Designing an antibody Fv against a metal resistance protein

The binder covered a mostly helical surface of a metal resistance protein. This surface offered a basic stretch of lysine and arginines, a pair of histidines, an aspartate near another arginine, and a patch of small alanine and serine side chains. No one measured binding, so all structures and effects described here came from computational prediction.

Target sequence: MTEAHRHASHPGLVKRLKRAEGHLRHVIGMIEAGEPCLDIARQLAAVESAVTAAKRVLIHDHIDHCLDHESGEVLAEMKALTKLL

Starting heavy and light chains: VH: EVQLVESGGGLVQPGGSLRLSCAASGFKIGNSNMNWVRQAPGKGLEWVGEIKPKKDGGTTHYAESVKGRFTISRDDSKNSLYLQMNSLKTEDTAVYYCARLYIFEDDDELYPIMFDPWGQGTTVTVSS VL: DIVMTQTPLSLSVTPGQPASISCKSSQSDLDDDFDLYINWVLQKPGQSPQRLIYEAFLLASGVPDRFSGSGSGTDFTLKISRVEAEDVGVYYCMQILEPSTFGQGTKLEIK

The two are predicted to dock like this:
């Protein structure tokens, strides 16, 4: 039954989020080392994009799960998720 | 501000040699994975080779089509990447781009991201 | 070497209409992670290549949200929801493992 509550995308999401975490840590190191502001900004934007994409995957995966299970509580959860997009 | 500028292209005869340069600004070339990519007239992009960051050993790798004839190097004091091309063939006629493959390191693992930036290119013509 | 195969090689699109470009890799026993190494690059007429998409679906900074990437395993797709005049150029898929390899390119034109 734990499979029914674990989305197929979760292992890939964790990997991508851990990659983004490492990338953010690297950007912090660039700032501490006084690297050029434009390169820092480009890398920070890449981290932001990766986190945003992971959020969208999580939300869309939950919406797909909701569409496969018809209930009133599920509909309320779908409405809450769409507000986060 | 983060940019690459190639130079050294020109006309050369088959069997000849040519050295291309790529000047970097806005980042340290020795901390980066640097690449050469070429584009023959009217054709697509072809990866030529790379040089890894100094902290990762600074090793070079090449496409089979150029292995043994081309050598990639860098000079940290000039923040410049080089491509030495020997035994040139007409098939080597192309625009040559340098590009940074952005890689970050975390917990001793390397994570390649994308080619950014690209240079503007320098043209090499190999003909009789 | 991993061969990247694009279809179509040429695409002519009416402004405002969608476009779709397919990219397939030759490697059939790919790790779950291969999509992390898929990039899309745009070369506008007379210009050097420029970044467009990385990790199969992440937009590079400054790229409009009418562009999207998708795919997994061996099959990847670039979509433009509404083609504009500034989108003209040659689109390359590529993988950034060693050695890096490019698809043949897809030339996008406005008709």
């Amino acid at each position: 039954m734990t499979e029914a509550h674990r989305h197929a995308s979760h292992p890939g999401l964790v990997k991508r989020l851990k990659r983004a975490e490492g990338h953010l840590r690297h950007v912090i190191g660039m700032i501490e080392a006084g690297e050029p502001c434009l390169d820092i900004a480009r890398q920070l934007a890449a981290v932001e994009s990766a986190v945003t994409a992971a959020k969208r995957v999580l939300i869309h995966d939950h919406i797909d799960h909701c569409l496969d299970h018809e209930s009133g509580e599920v509909l309320a959860e779908m409405k809450a998720l769409t507000k986060l997009l | 501000e983060v940019q690459l500028v190639e130079s050294g292209g020109g006309l050369v005869q088959p069997g000849g040699s040519l050295r291309l340069s790529c000047a970097a600004s806005g980042f340290k070339i020795g901390n980066s994975n640097m690449n050469w990519v070429r584009q023959a007239p009217g054709k697509g992009l072809e990866w030529v080779g790379e040089i890894k960051p100094k902290k990762d050993g600074g090793t070079t790798h090449y496409a089979e089509s150029v292995k043994g004839r081309f050598t990639i190097s860098r000079d940290d004091s000039k923040n410049s990447l080089y491509l030495q091309m020997n035994s040139l063939k007409t098939e080597d006629t192309a625009v040559y781009y340098c590009a940074r493959l952005y890689i970050f390191e975390d917990d001793d693992e390397l994570y390649p991201i994308m080619f950014d930036p690209w240079g503007q290119g320098t043209t090499v013509t190999v003909s009789s | 070497d991993i061969v990247m195969t694009q279809t179509p090689l040429s695409l002519s699109v009416t402004p405002g209409q969608p476009a779709s470009i397919s990219c397939k890799s030759s490697q059939s026993d790919l790790d779950d992670d291969f999509d992390l190494y898929i990039n899309w690059v745009l070369q506008k007429p007379g210009q050097s290549p420029q970044r467009l998409i990385y990790e199969a679906f992440l937009l590079a900074s400054g790229v409009p949200d009418r562009f999207s990437g998708s795919g997994s395993g061996t099959d990847f797709t670039l979509k433009i929801s509404r083609v504009e005049a500034e989108d003209v150029g040659v689109y390359y898929c590529m993988q950034i493992l060693e050695p890096s390899t490019f698809g043949q390119g897809t030339k996008l034109e406005i008709k």

Numbering runs sequentially along each chain, without an antibody scheme. Binder residues are labelled heavy or light, and the others belong to the target. Each step applied two script-chosen swaps to the incumbent, meaning the best design so far.

Step 1 swapped Y to S at heavy position 102 and D to W at heavy position 116. The tyrosine had hydrogen bonded to H26 and rested against Q43, while the aspartate formed a salt bridge with R42. The pair was predicted to impair binding and was dropped. The variant could not be placed reliably, perhaps because serine lacked the reach and tryptophan the charge.

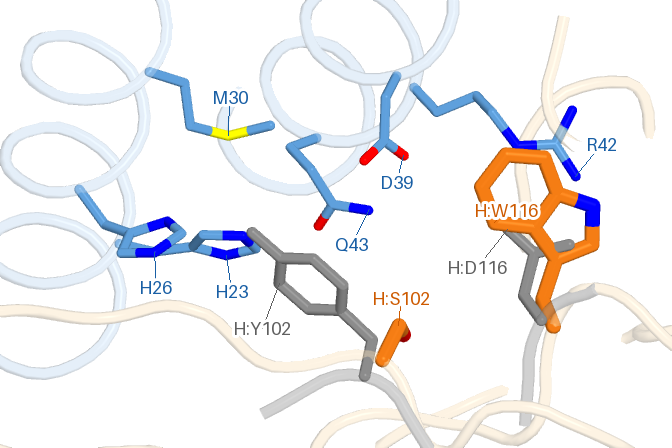
Heavy Y to S at 102 and D to W at 116, overlaid on the incumbent's pose near H26, R42 and Q43, with old side chains gray, new ones orange and target residues blue. Only one of the repeated predictions is pictured each time, with dashes for its possible hydrogen bonds; a bond that most other predictions lack is treated as absent in the text.

Step 2 tried G to E at heavy position 26 and S to F at light position 61. The glycine had only grazed P36 and D39, and the serine had no consistent target contact. The predicted effect was negative. No dependable pose emerged, and the sparse original contacts did not explain why.

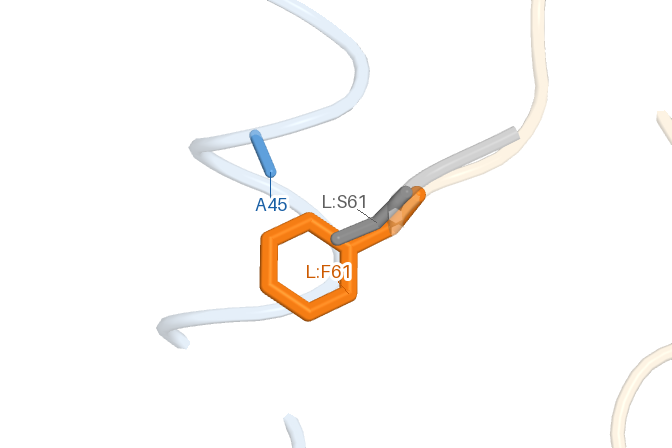
Light S to F at 61, overlaid on the incumbent's pose near A45.

In step 3, F to L at heavy position 104 accompanied L to I at light position 36. The phenylalanine had lain across R19, G22, H23 and H26, and the leucine against R16 and R19. Binding was predicted to weaken, and the new contacts were uncertain. Glycine leaves a hollow on a helix, which a flat ring may have covered better than leucine could.

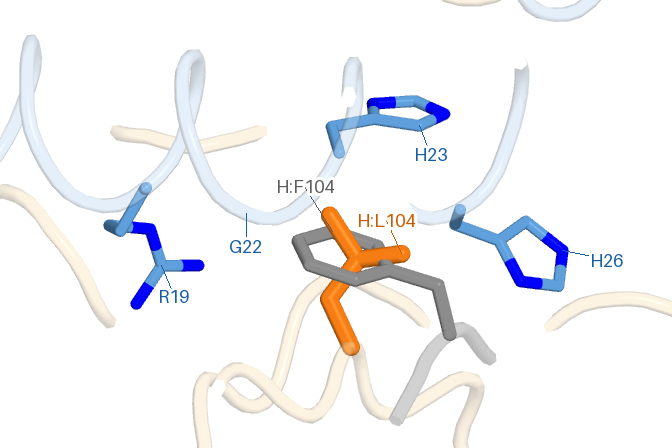
Heavy F to L at 104, with R19, G22, H23 and H26.

Step 4 changed the light chain, E to S at position 55 and L to F at position 58. The glutamate had formed salt bridges with R16 and R19 and a backbone hydrogen bond to R16, while the leucine touched A50. These swaps were predicted to impair binding. With no trustworthy pose, lost charge pairing and crowding near A50 both remained possible causes.

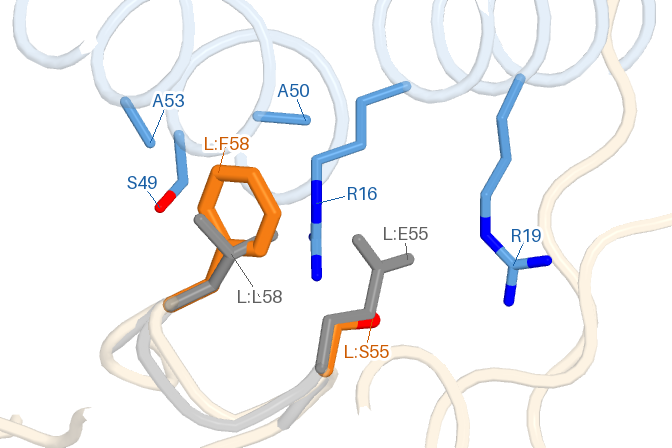
Light E to S at 55 and L to F at 58, overlaid on the incumbent's pose near R16, R19 and A50.

Step 5 combined Y to N at heavy position 102 with D to M at light position 35. The tyrosine had met H26 and Q43, and the aspartate had paired with R16. The predicted effect was negative, with the placement unresolved. Asparagine can hydrogen bond, but was probably too short to stand in for tyrosine.

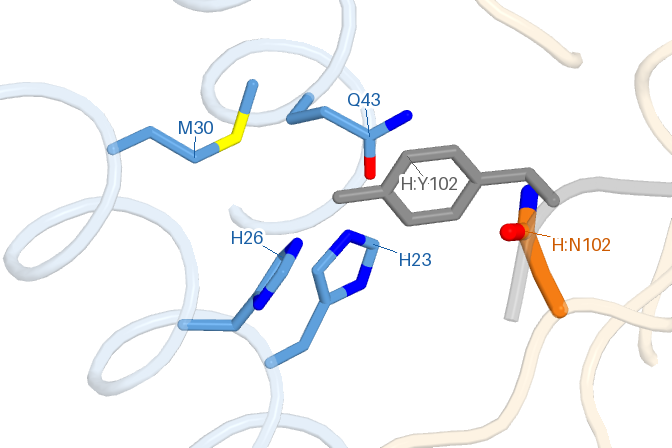
Heavy Y to N at 102, with H23, H26, M30 and Q43.

Step 6 introduced G to F at heavy position 26, on the fringe of P36 and D39, and D to H at light position 33, which had a salt bridge with K15. Together they were predicted to weaken binding. The geometry was unclear, though a mostly neutral histidine would be a poorer partner for lysine.

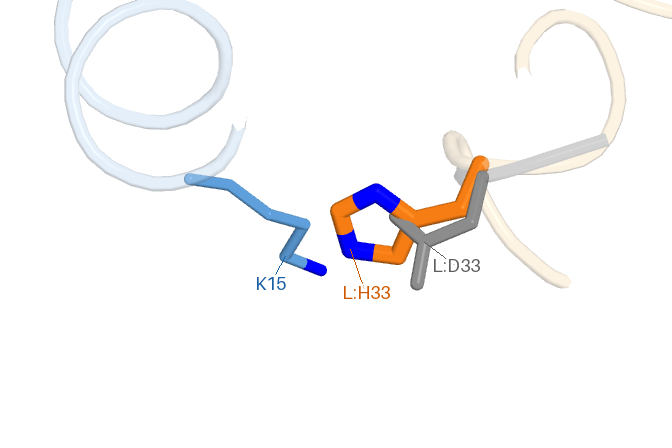
Light D to H at 33, overlaid on the incumbent's pose beside K15.

Step 7 altered light-chain neighbours, F to Y at position 57 and L to F at position 58. The first had leaned on R16 and A53, the second on A50. The combination was predicted to impair binding and gave no convincing arrangement. Both swaps added bulk, possibly more than fitted against the helix.

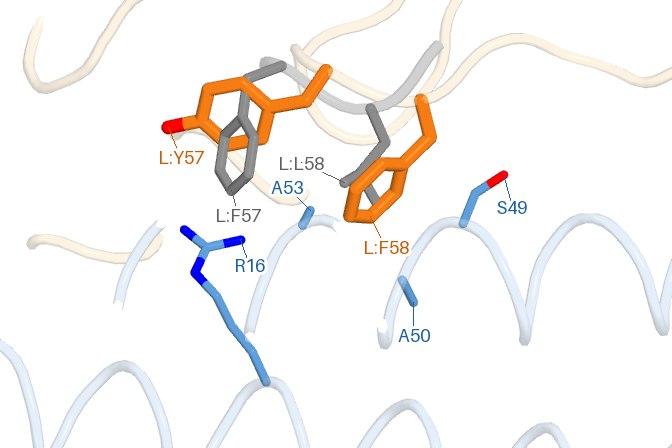
Light F to Y at 57 and L to F at 58, with R16, S49, A50 and A53.

For step 8, the swaps were D to Q at heavy position 106 and E to D at light position 55. The aspartate had touched G22 and paired with R25, while the glutamate bridged R16 and R19. The predicted effect was negative. New contacts could not be assigned, but neutralising one acid and shortening the other plausibly disrupted arginine pairing.

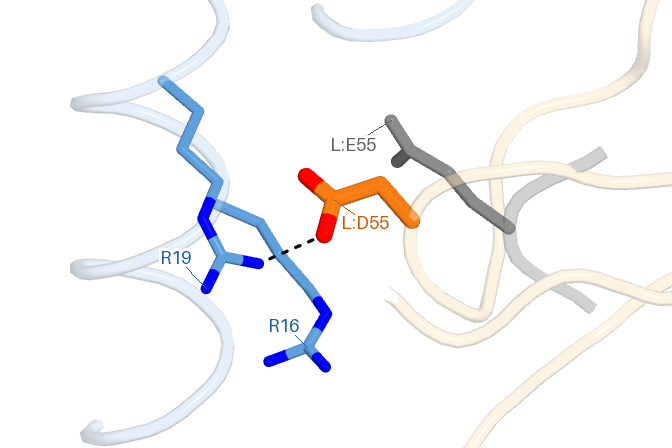
Light E to D at 55, with R16 and R19.

Step 9 made D to Y at light position 33 and E to Y at light position 55, replacing the partners of K15, R16 and R19. Binding was predicted to weaken, and the pose was in doubt. Aromatic rings can lie against basic side chains, but here they apparently did not compensate for the missing charges.

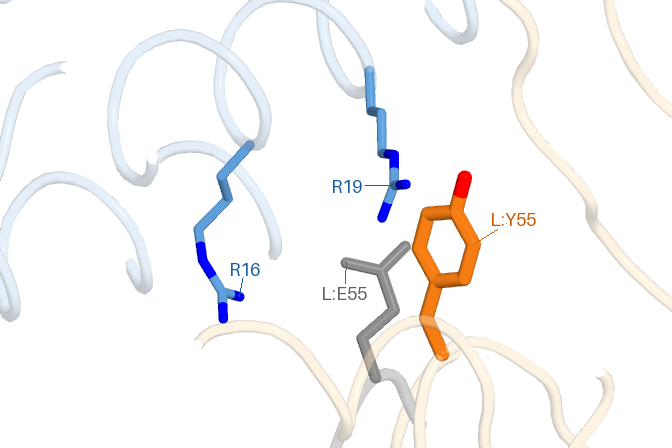
Light E to Y at 55, with R16 and R19.

Step 10 paired G to L at heavy position 26 with S to G at light position 61. The glycine had brushed P36 and D39, and the serine had no lasting partner. This was predicted to impair binding, with no reliable structure to explain it. Glycine tolerates unusual backbone angles, so loop shape may have mattered in all three replacements of heavy G26.

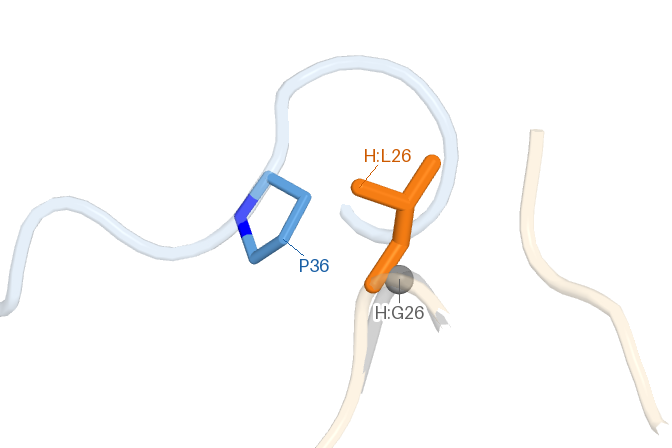
Heavy G to L at 26, overlaid on the incumbent's pose near P36.

Step 11, still built on the starting design, used Y to W at heavy position 111 and E to L at light position 55. The tyrosine had rested on R19, and the glutamate had paired with R16 and R19. The predicted effect was negative, and the binder's position was uncertain. As with serine, aspartate and tyrosine at light 55, poorer arginine pairing was a likely contributor.

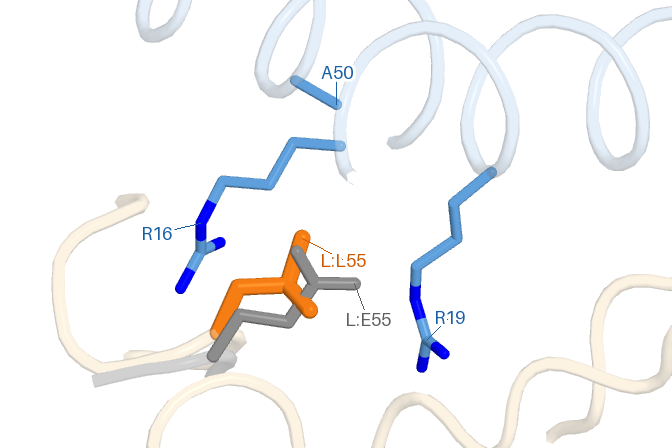
Light E to L at 55, overlaid on the incumbent's pose near R16, R19 and A50.

Step 12 swapped S to Y at heavy position 32 and F to I at light position 57. The serine had made no regular contact, while the phenylalanine lay against R16 and A53. The pair was predicted to improve binding, and both swaps entered the incumbent. Heavy Y32 hydrogen bonded to D39, and light I57 stayed against R16. Light D32, D35 and L36 picked up contacts with K15 as light D33 lost them, and heavy Y111 left R19. Either tyrosine's longer reach or isoleucine's smaller bulk could have been responsible.

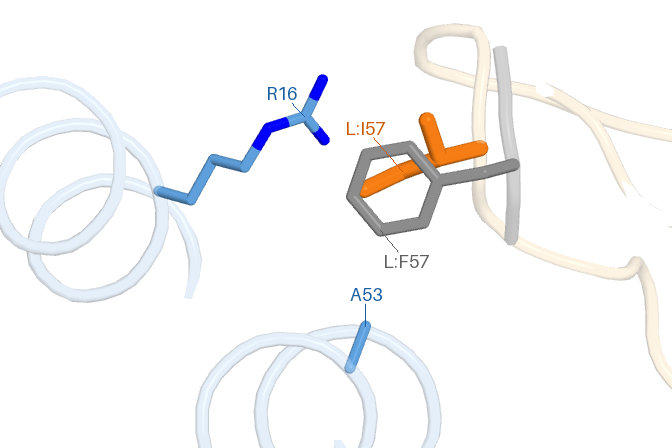
Light F to I at 57, with R16 and A53.

Step 13 made L to F at light position 36 and L to V at light position 58. The first leucine had touched K15, R16 and R19, the second A50. Binding was predicted to strengthen greatly, and this variant became the incumbent. Light F36 kept the same partners, while light V58 met S49, A50 and A53. Heavy Y102 gained a hydrogen bond to H23, heavy D106 settled against R25, and light D33 regained its K15 salt bridge. Light D35 lost its salt bridges, and light D32 its backbone bond to K15. Valine may have let the helix sit closer, and the ring may have better covered the long basic side chains, but neither was tested alone.

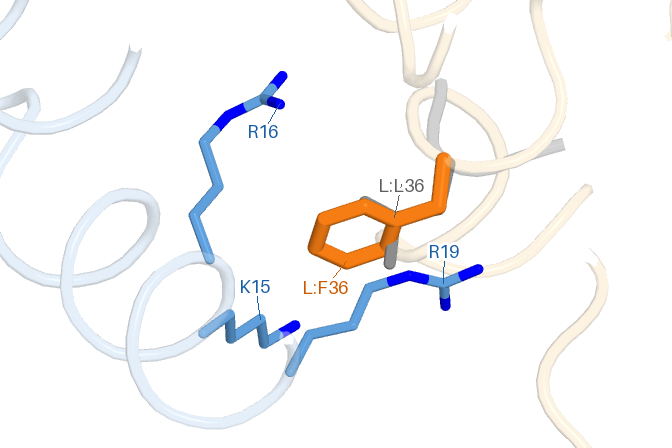
Light L to F at 36, with K15, R16 and R19.

Step 14 tried I to S at heavy position 103 and D to A at light position 35, which had only skimmed H26 and R16, respectively. Predicted binding was essentially unchanged, so the incumbent stayed. The serine brushed H26 and Q43, and the alanine R16, suggesting that both positions were peripheral in this design.

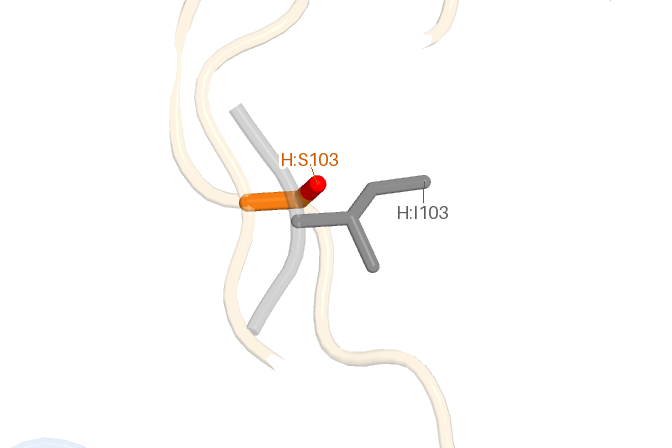
Heavy I to S at 103, with no target residue near enough to draw.

Step 15 combined D to E at heavy position 116 with F to R at light position 36. The aspartate had paired with R42, and the ring had covered K15, R16 and R19. The predicted effect was strongly negative, and neither swap was kept. Heavy E116 still paired with R42 but approached the acidic D39, while light R36 lay only against the positively charged R19. Heavy F104 lost R19, heavy E105 lost its backbone bond to H26, and heavy Y102 switched from H23 to H26, although light D35 regained R16. Like-charge repulsion at either site probably unsettled the interface.

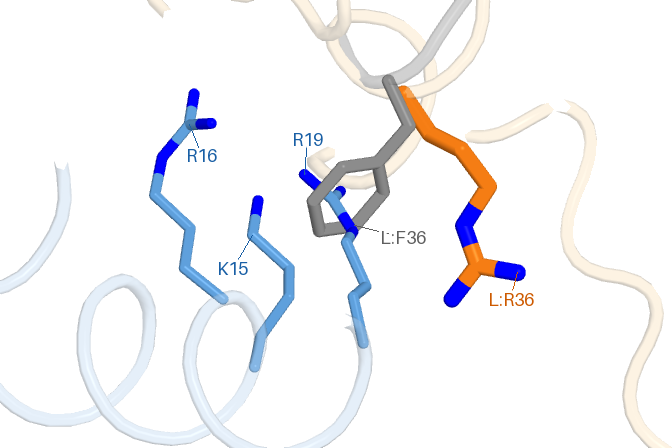
Light F to R at 36, with K15, R16 and R19.

The best design came from step 13, carrying heavy Y32 and light F36, I57 and V58. It was predicted to bind far better than the start, with moderate confidence in its modelled interface.

Final sequences: VH: EVQLVESGGGLVQPGGSLRLSCAASGFKIGNYNMNWVRQAPGKGLEWVGEIKPKKDGGTTHYAESVKGRFTISRDDSKNSLYLQMNSLKTEDTAVYYCARLYIFEDDDELYPIMFDPWGQGTTVTVSS VL: DIVMTQTPLSLSVTPGQPASISCKSSQSDLDDDFDFYINWVLQKPGQSPQRLIYEAIVLASGVPDRFSGSGSGTDFTLKISRVEAEDVGVYYCMQILEPSTFGQGTKLEIK

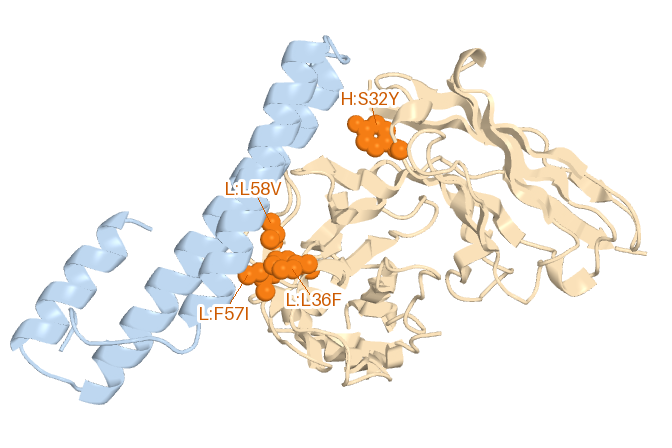
The whole final complex, with the target pale blue, the binder pale orange and side chains that differ from the start as orange spheres.

Overall, the predictions favored acids facing the target's basic residues. In the final model, light D32 and D33 paired with K15, light E55 with R19, heavy D106 with R25 and heavy D116 with R42. Aromatic rings complemented them: light F36 along K15, R16 and R19, heavy F104 over G22 and the histidines, and heavy Y102 at H23 and Q43. The target's D39 took a salt bridge from heavy R100 and a hydrogen bond from heavy Y32. Near A50 and A53, compact branched side chains were favored at light 57 and 58.

Because swaps came in pairs, these preferences remained inferences. The predictions argued against adding bulk at the alanine patch, shrinking heavy Y102 or F104, replacing light E55 or heavy G26, and bringing like charges up against R19 or D39.